An exposed strand edge beside a largely nonpolar helical surface poses a double chemical problem. A binder must replace the water around the strand's backbone with hydrogen bonds of its own, while covering the neighbouring surface with side chains of suitable shape. The site considered here belongs to a bacterial ThuA-like domain-containing protein, and the binder is an 83-residue miniprotein. All structures and outcomes below are computational predictions, and none has been tested in the laboratory.

Target sequence: MIAIGGWGGRNEKSGPMVRYRDGKVVLDTSPGIGGSHGPQHEFQVTIRERFHPIVAGLPQKWMHASDELYSTLRGPAKNMTILATAYADPAQKGTGEHEPALFTVRYEKGRVFHTVLGHAPEQMRSVGFIVTYQRGAEWAATGRVTQVEVPDDMSTADKVSLR

Starting binder sequence: MFGRPVRKARLRILATGIIVHVFIFELPSGDPDDARLIVAFRPEDQDPGDPIPDPIAIEVKKEEAEESIDLLLELLKEYWEEV

Folding the sequences together gives this model.
Amino acid sequence: MIAIGGWGGRNEKSGPMVRYRDGKVVLDTSPGIGGSHGPQHEFQVTIRERFHPIVAGLPQKWMHASDELYSTLRGPAKNMTILATAYADPAQKGTGEHEPALFTVRYEKGRVFHTVLGHAPEQMRSVGFIVTYQRGAEWAATGRVTQVEVPDDMSTADKVSLR
Amino acid sequence: MFGRPVRKARLRILATGIIVHVFIFELPSGDPDDARLIVAFRPEDQDPGDPIPDPIAIEVKKEEAEESIDLLLELLKEYWEEV
């Protein structure tokens, strides 16, 4: 089972936790479980690699539908690119860290696009999820993104848009 | 690679006209309440030396996995052309 940047069976044995601090990817080797979350809540997604084809042209921040925000993701972060993060608010039992939310990982002969958004169909109706998933699919399939339009109903920093 | 897919579709990527088979796999997650979905792509006319397209990994609630799989596929069918 591949545990790269994911939740599967993650603990200290899976490697360091991946954080985003001061514009940099930080590897945190502290002990503890990996892949945890608090209760469902709305949270902002913040773009960190604004020119990457999957997120290019989208608002820097958008609100995501009430969802589980996974934090403490572990694993070898070698060749990982964080496209977007979400703040794991302690008031929501979060870590107080900016956690990877959208990211790519080079895995031997290929790349895998990961999203931590969309735990269930209700969350998959969030326009921010939809556009990044569709762009992510094109990018995964072809290495390109030709869907460069920002949807007219894209979520804003303060309000989620659902379809 | 990932076992048997739980869902397949044949879609045309509009930007290139390339027909690609989409496979969705459901794998165990480390969280017993979750499943890991892999959305994988295989071009129909792929030559033996061509690179294999990369998949997408998504974590979903296991109890919602079937509906999630259907929606993930529908989002591609609405964007690309089902053939």
């Amino acid at each position: 089972m591949i545990a790269i940047g994911g939740w599967g069976g993650r603990n200290e044995k899976s490697g360091p936790m991946v954080r985003y601090r001061d514009g940099k990817v930080v590897l945190d080797t502290s002990p503890g479980i990996g892949g945890s979350h608090g209760p469902q809540h709305e949270f902002q997604v913040t773009i960190r690699e604004r020119f990457h084809p999957i997120v290019a042209g989208l608002p820097q921040k958008w609100m995501h539908a009430s969802d589980e925000l996974y934090s403490t993701l572990r694993g070898p972060a070698k060749n990982m690119t964080i496209l977007a993060t979400a703040y794991a608010d302690p008031a929501q039992k979060g870590t107080g860290e900016h956690e990877p939310a959208l990211f790519t990982v080079r895995y031997e002969k290929g790349r895998v696009f990961h999203t931590v958004l969309g735990h269930a169909p209700e969350q998959m109706r969030s326009v921010g999820f939809i556009v990044t998933y569709q762009r992510g699919a094109e990018w995964a399939a072809t290495g390109r993104v030709t869907q460069v339009e920002v949807p007219d109903d894209m979520s804003t920093a303060d309000k989620v848009s659902l379809r | 690679m990932f076992g048997r897919p739980v869902r397949k579709a044949r879609l045309r990527i509009l930007a290139t006209g390339i027909i690609v088979h989409v496979f969705i796999f459901e794998l165990p997650s480390g969280d017993p309440d979750d499943a890991r979905l892999i959305v994988a792509f295989r071009p129909e006319d792929q030559d033996p030396g061509d690179p294999i397209p990369d998949p997408i990994a998504i974590e979903v609630k296991k109890e919602e996995a079937e509906e999630s799989i259907d929606l993930l596929l529908e989002l591609l069918k609405e964007y690309w052309e089902e053939v």

At the outset, the binder's fourth strand runs alongside target residues V112 to T115, with A57 hydrogen bonding to the backbone of target F113. The binder's helix lays L71, L72, L75 and L76 across target P121, M124, F129, I130 and Y133. Each round introduces mutations into the binder and compares the result with the working design, the best found so far.

The first round, G30P, leaves computed binding essentially unchanged. The loop glycine only grazes target G8, whereas proline rests against it and binder V20 picks up target A141. These small gains apparently count for little, and the mutation is not kept.

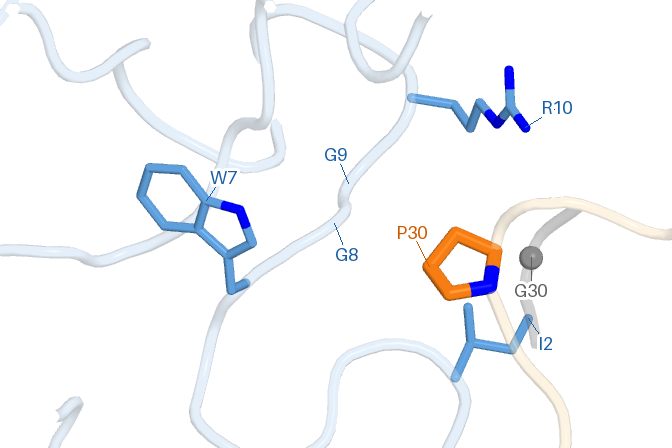
G30P near target W7, G8 and R10, with the old side chain in gray, the new one in orange and target residues in blue. Here and below, any dashes link polar atoms that lie close in one sampled model; the text counts only contacts that most of the models share.

R36K+E59Y is expected neither to help nor to hurt. In the third strand, lysine gives up the arginine's faint contacts. In the fourth, tyrosine extends the glutamate's contact with target W7 to G6 and Y70. Binder D54 meanwhile loses its hold on target G110 and R111, which may offset the gain, and the starting design stays.

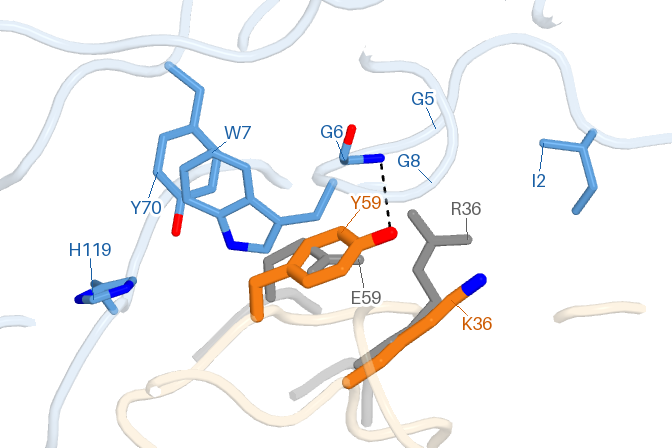
R36K+E59Y, with target G6, W7, G8 and Y70.

P28L+D54E also ties by the score and is set aside. Neither residue at loop position 28 engages the target consistently. At position 54, in the loop before the fourth strand, the longer glutamate reaches target Y107 and V112, but trades a hydrogen bond to the R111 backbone for one to Y107.

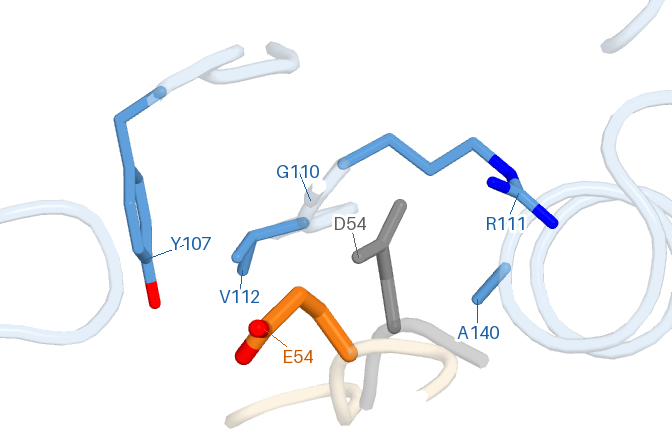
D54E among target Y107, G110, R111 and V112.

With D54E+E59R, predicted affinity again holds level, and nothing is carried forward. E54 once more lacks the bond to target R111. R59 leaves target W7 for Y70, and hydrogen bonds to the backbone of G8 and, through its own main chain, to H119. Contacts seem to be redistributed without net benefit.

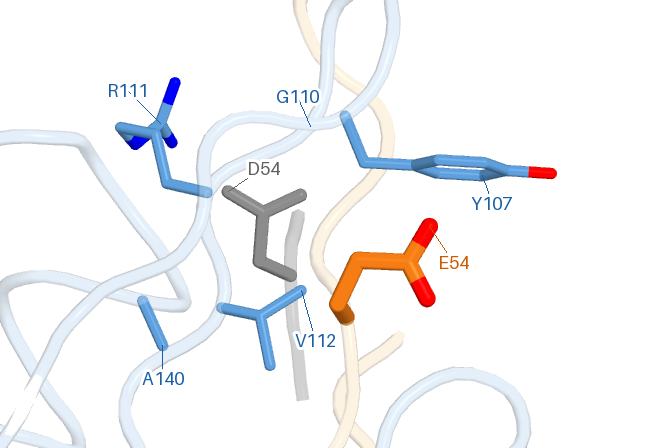
D54E beside target R111 and V112.

L27F+E67I makes no appreciable difference to computed binding and is dropped. Phenylalanine in the second strand finds target I2, where leucine had no stable partner. In the helix, isoleucine meets target P121 just as glutamate did, so this contact does not appear to demand a hydrophobic residue.

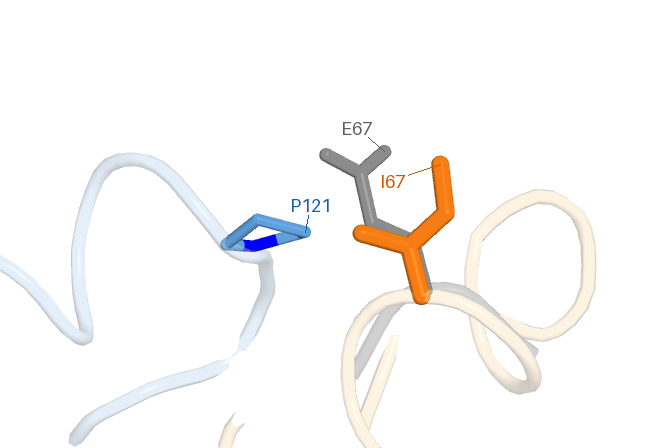
E67I next to target P121.

E59Q+Y79R is predicted to boost binding and becomes the working design. Arginine, near the end of the helix, keeps the tyrosine's contacts with target Q134 and Q147, and replaces a hydrogen bond to Q147 with a salt bridge to E149. Glutamine leaves target W7 and only brushes G118 and H119. Both changes make the binder less negative, which could suit a site bearing E68 and E149, but their contributions cannot be separated.

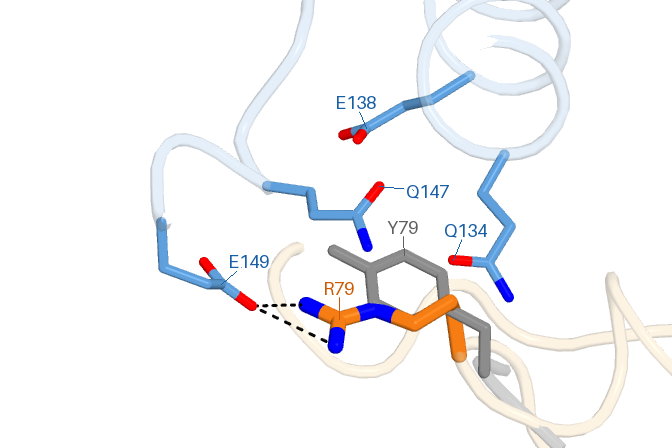
Y79R with target Q134, Q147 and E149.

D54N+R79Y is expected to enhance affinity further and is adopted. The restored tyrosine still lies against target Q134 and Q147, so the salt bridge is evidently dispensable. Asparagine hydrogen bonds to the backbone of target R111, as aspartate did, and shifts its other contacts from G110 and V112 to A140. Binder P55 also gains a main-chain bond to target F113. A neutral amide may sit more easily against this strand edge, although neither mutation is tested alone. The working design now differs from the start by D54N+E59Q.

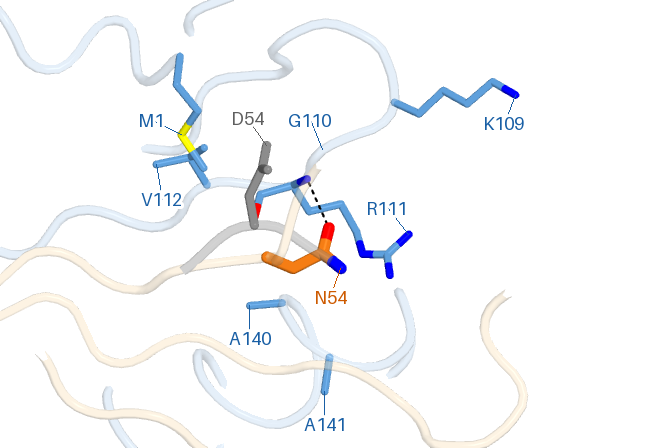
D54N near target G110, R111, V112 and A140.

Q59Y is neither superior nor inferior by the score, so glutamine stays. In the working design, Q59 touches target W7 and hydrogen bonds to Y70 and H119, while tyrosine retains only a contact with Y70. The tie suggests that those bonds contribute little.

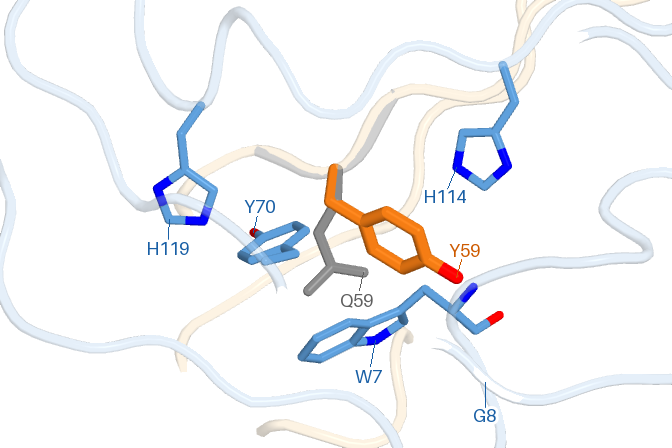
Q59Y with target W7, Y70 and H119.

Computed binding goes down with R36L+F41Y, and the pair is discarded. Both lie in the third strand. Leucine exchanges the arginine's glancing contacts with target W7 and G8 for one with I2, while tyrosine covers the same target A137, A140 and A141 as phenylalanine. The contacts show no obvious cause, and this round cannot apportion the loss.

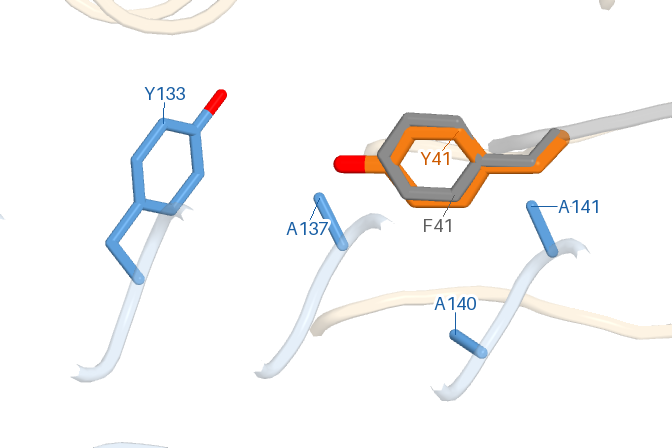
F41Y against target A137, A140 and A141.

K61Y+E64I is expected to leave affinity about where it is, and is not retained. At the end of the fourth strand, tyrosine preserves the lysine's main-chain bond to target H119 and adds hydrogen bonds to Q40 and E68. In the following loop, isoleucine touches target A120 as well as P121. Losses elsewhere, including the bond from binder Q59 to H119, may cancel these additions.

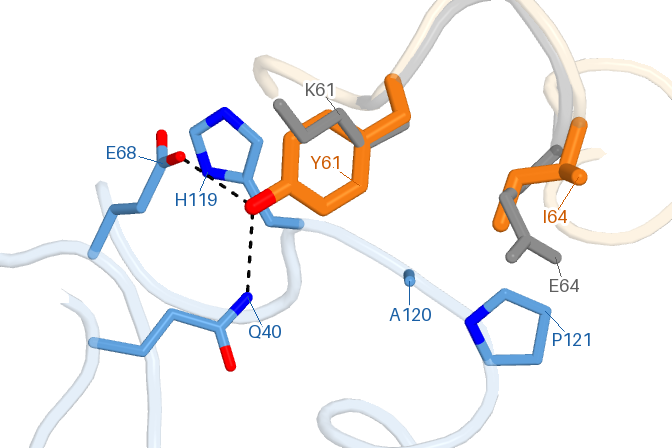
K61Y+E64I with target Q40, E68, H119, A120 and P121.

F41Y alone is predicted to diminish binding, so phenylalanine remains. The ring still covers the target alanines, although binder I56 loses touch with target G136. The added hydroxyl probably costs space and hydration on a surface of methyl groups that offers it no hydrogen bond. This could also account for the decline with R36L+F41Y.

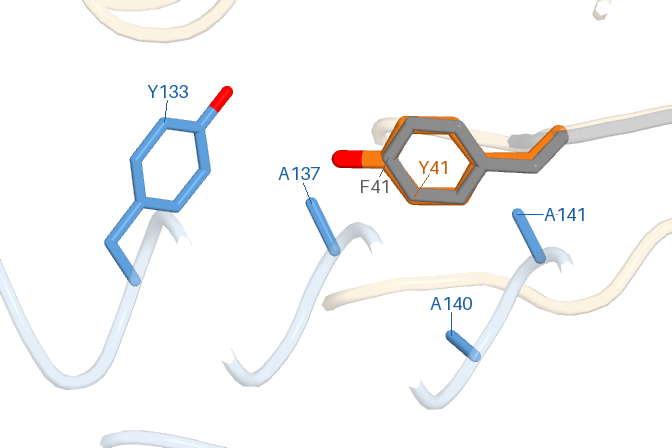
F41Y beside target Y133, A137, A140 and A141.

N54I+P55F gives no clear change in computed binding and is passed over. Isoleucine stays against target A140 but cannot make the asparagine's side-chain hydrogen bond to R111. Phenylalanine, at the start of the fourth strand, keeps the proline's contacts, reaches target I4 and gains a main-chain bond to R111. One bond to R111 may simply substitute for another.

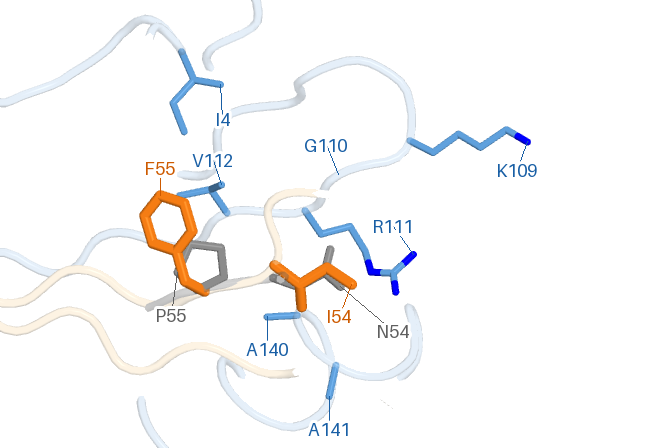
N54I+P55F with target I4, R111, V112 and A140.

I18Q+S68P is expected to hurt and is not kept. Position 18, in the second strand, only skims target T142 in either form. Proline in the helix adds target P121 to the serine's contact with M124, yet binder A57 loses its main-chain bond to target T115. Proline may distort the helix and unsettle the adjacent strand, though I18Q could contribute.

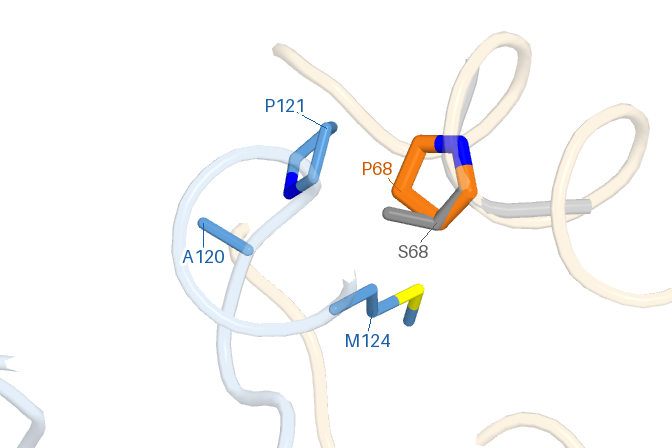
S68P near target A120, P121 and M124.

M1L+S68W is far inferior by the score and is rejected. The binder's terminal residue loses its contact with the target's own M1. Tryptophan spreads beyond target M124 to G118, A120 and F129, while binder D34 and V60 lose target H119 and binder L72 loses F129. The large ring plausibly wedges into a space suited to serine and displaces its neighbours, but the mutation is not isolated.

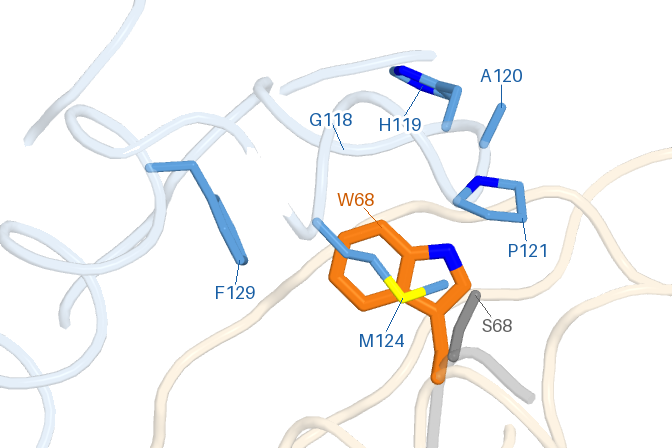
S68W among target G118, A120, M124 and F129.

I52M has little effect on predicted affinity, and isoleucine is retained. In this loop, methionine keeps the contact with target Y107 and gives up E108 and G110, suggesting that these peripheral contacts matter little.

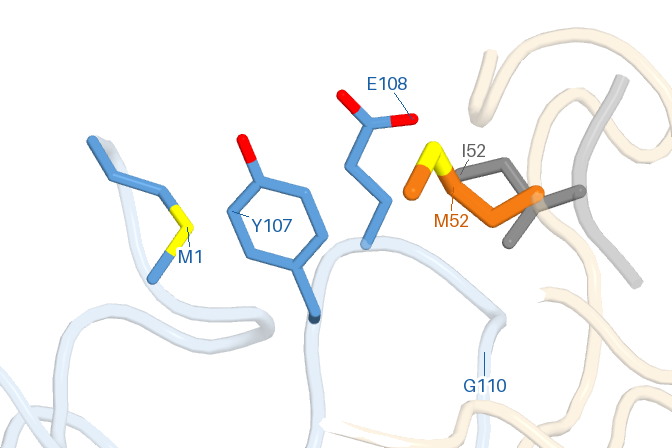
I52M with target Y107, E108 and G110.

V39Y+S68L is expected to reduce affinity and is discarded. In the third strand, either residue at position 39 makes only marginal contact with target Y133. Leucine adds target A120 and P121 to the serine's contact with M124, but binder Q59 loses its bonds to Y70 and H119. Each replacement of S68 is larger and accompanies a decline, which points to crowding, although each comes with a second mutation.

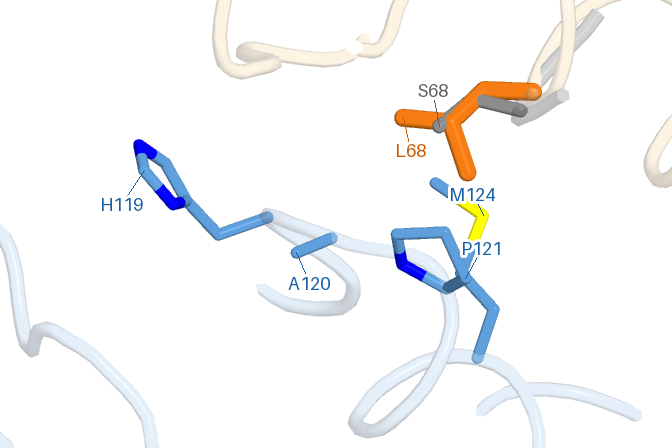
S68L beside target A120, P121 and M124.

With P55L, computed binding goes up, and the mutation joins the working design. Leucine keeps the proline's contact with target V112 and its main-chain bond to F113, and adds one to R111. Binder P53 also settles against target Y107 and G110. Proline lacks a backbone NH, so replacing it probably lets the strand pairing extend. Phenylalanine formed the same bond without a net gain, perhaps because of its bulk or because N54 was lost alongside it.

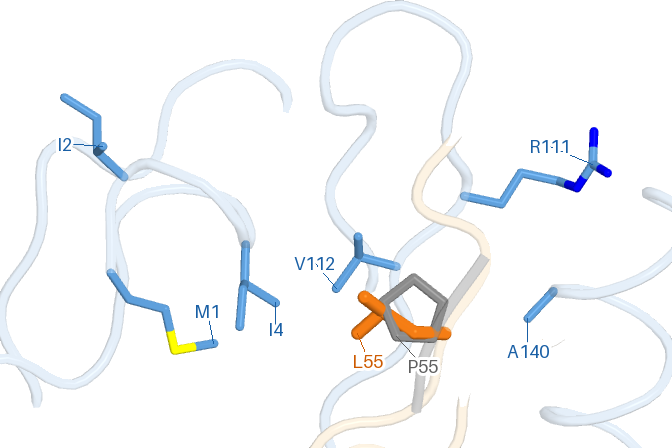
P55L with target I4, R111 and V112.

The best design overall thus carries D54N+P55L+E59Q. It is predicted to bind far better than the starting design, and its interface is modelled with confidence.

Final binder sequence: MFGRPVRKARLRILATGIIVHVFIFELPSGDPDDARLIVAFRPEDQDPGDPIPNLIAIQVKKEEAEESIDLLLELLKEYWEEV

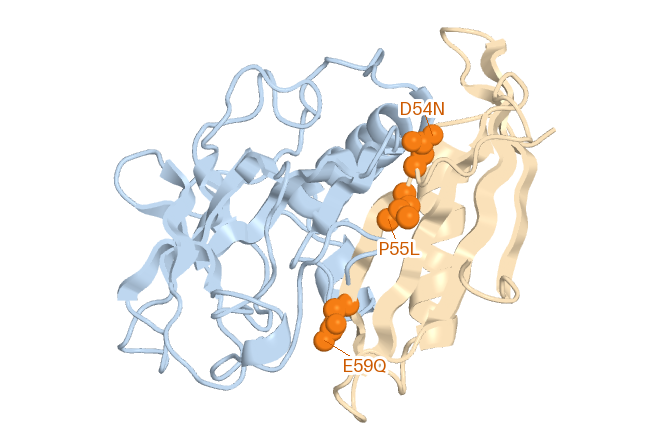
The whole final complex, with the target in pale blue, the binder in pale orange and side chains that differ from the start as orange spheres.

For this target, the predictions favor a binder that pairs with the exposed strand and covers the helices beside it. Main-chain bonds from binder L55, A57 and K61 engage target R111, F113, T115 and H119. Position 55 is best served by a residue with a free backbone NH, with leucine the supported choice. The neutral amides N54 and Q59 accompany improvements, although neither gain is isolated and tyrosine does about as well at 59. Binder I56, I58, L71, L72, L75 and L76 supply nonpolar cover from target F113 and P121 through to A137, a role inferred from their contacts since none is mutated.

The predictions also favor phenylalanine over tyrosine at binder position 41, facing the target alanines, and a small residue such as serine at 68, where proline and bulky side chains appear best avoided. The substitutions tried at 30, 52, 61, 64 and 67 bring no evident benefit, so additional contacts around the rim are not in themselves a reason to expect tighter binding.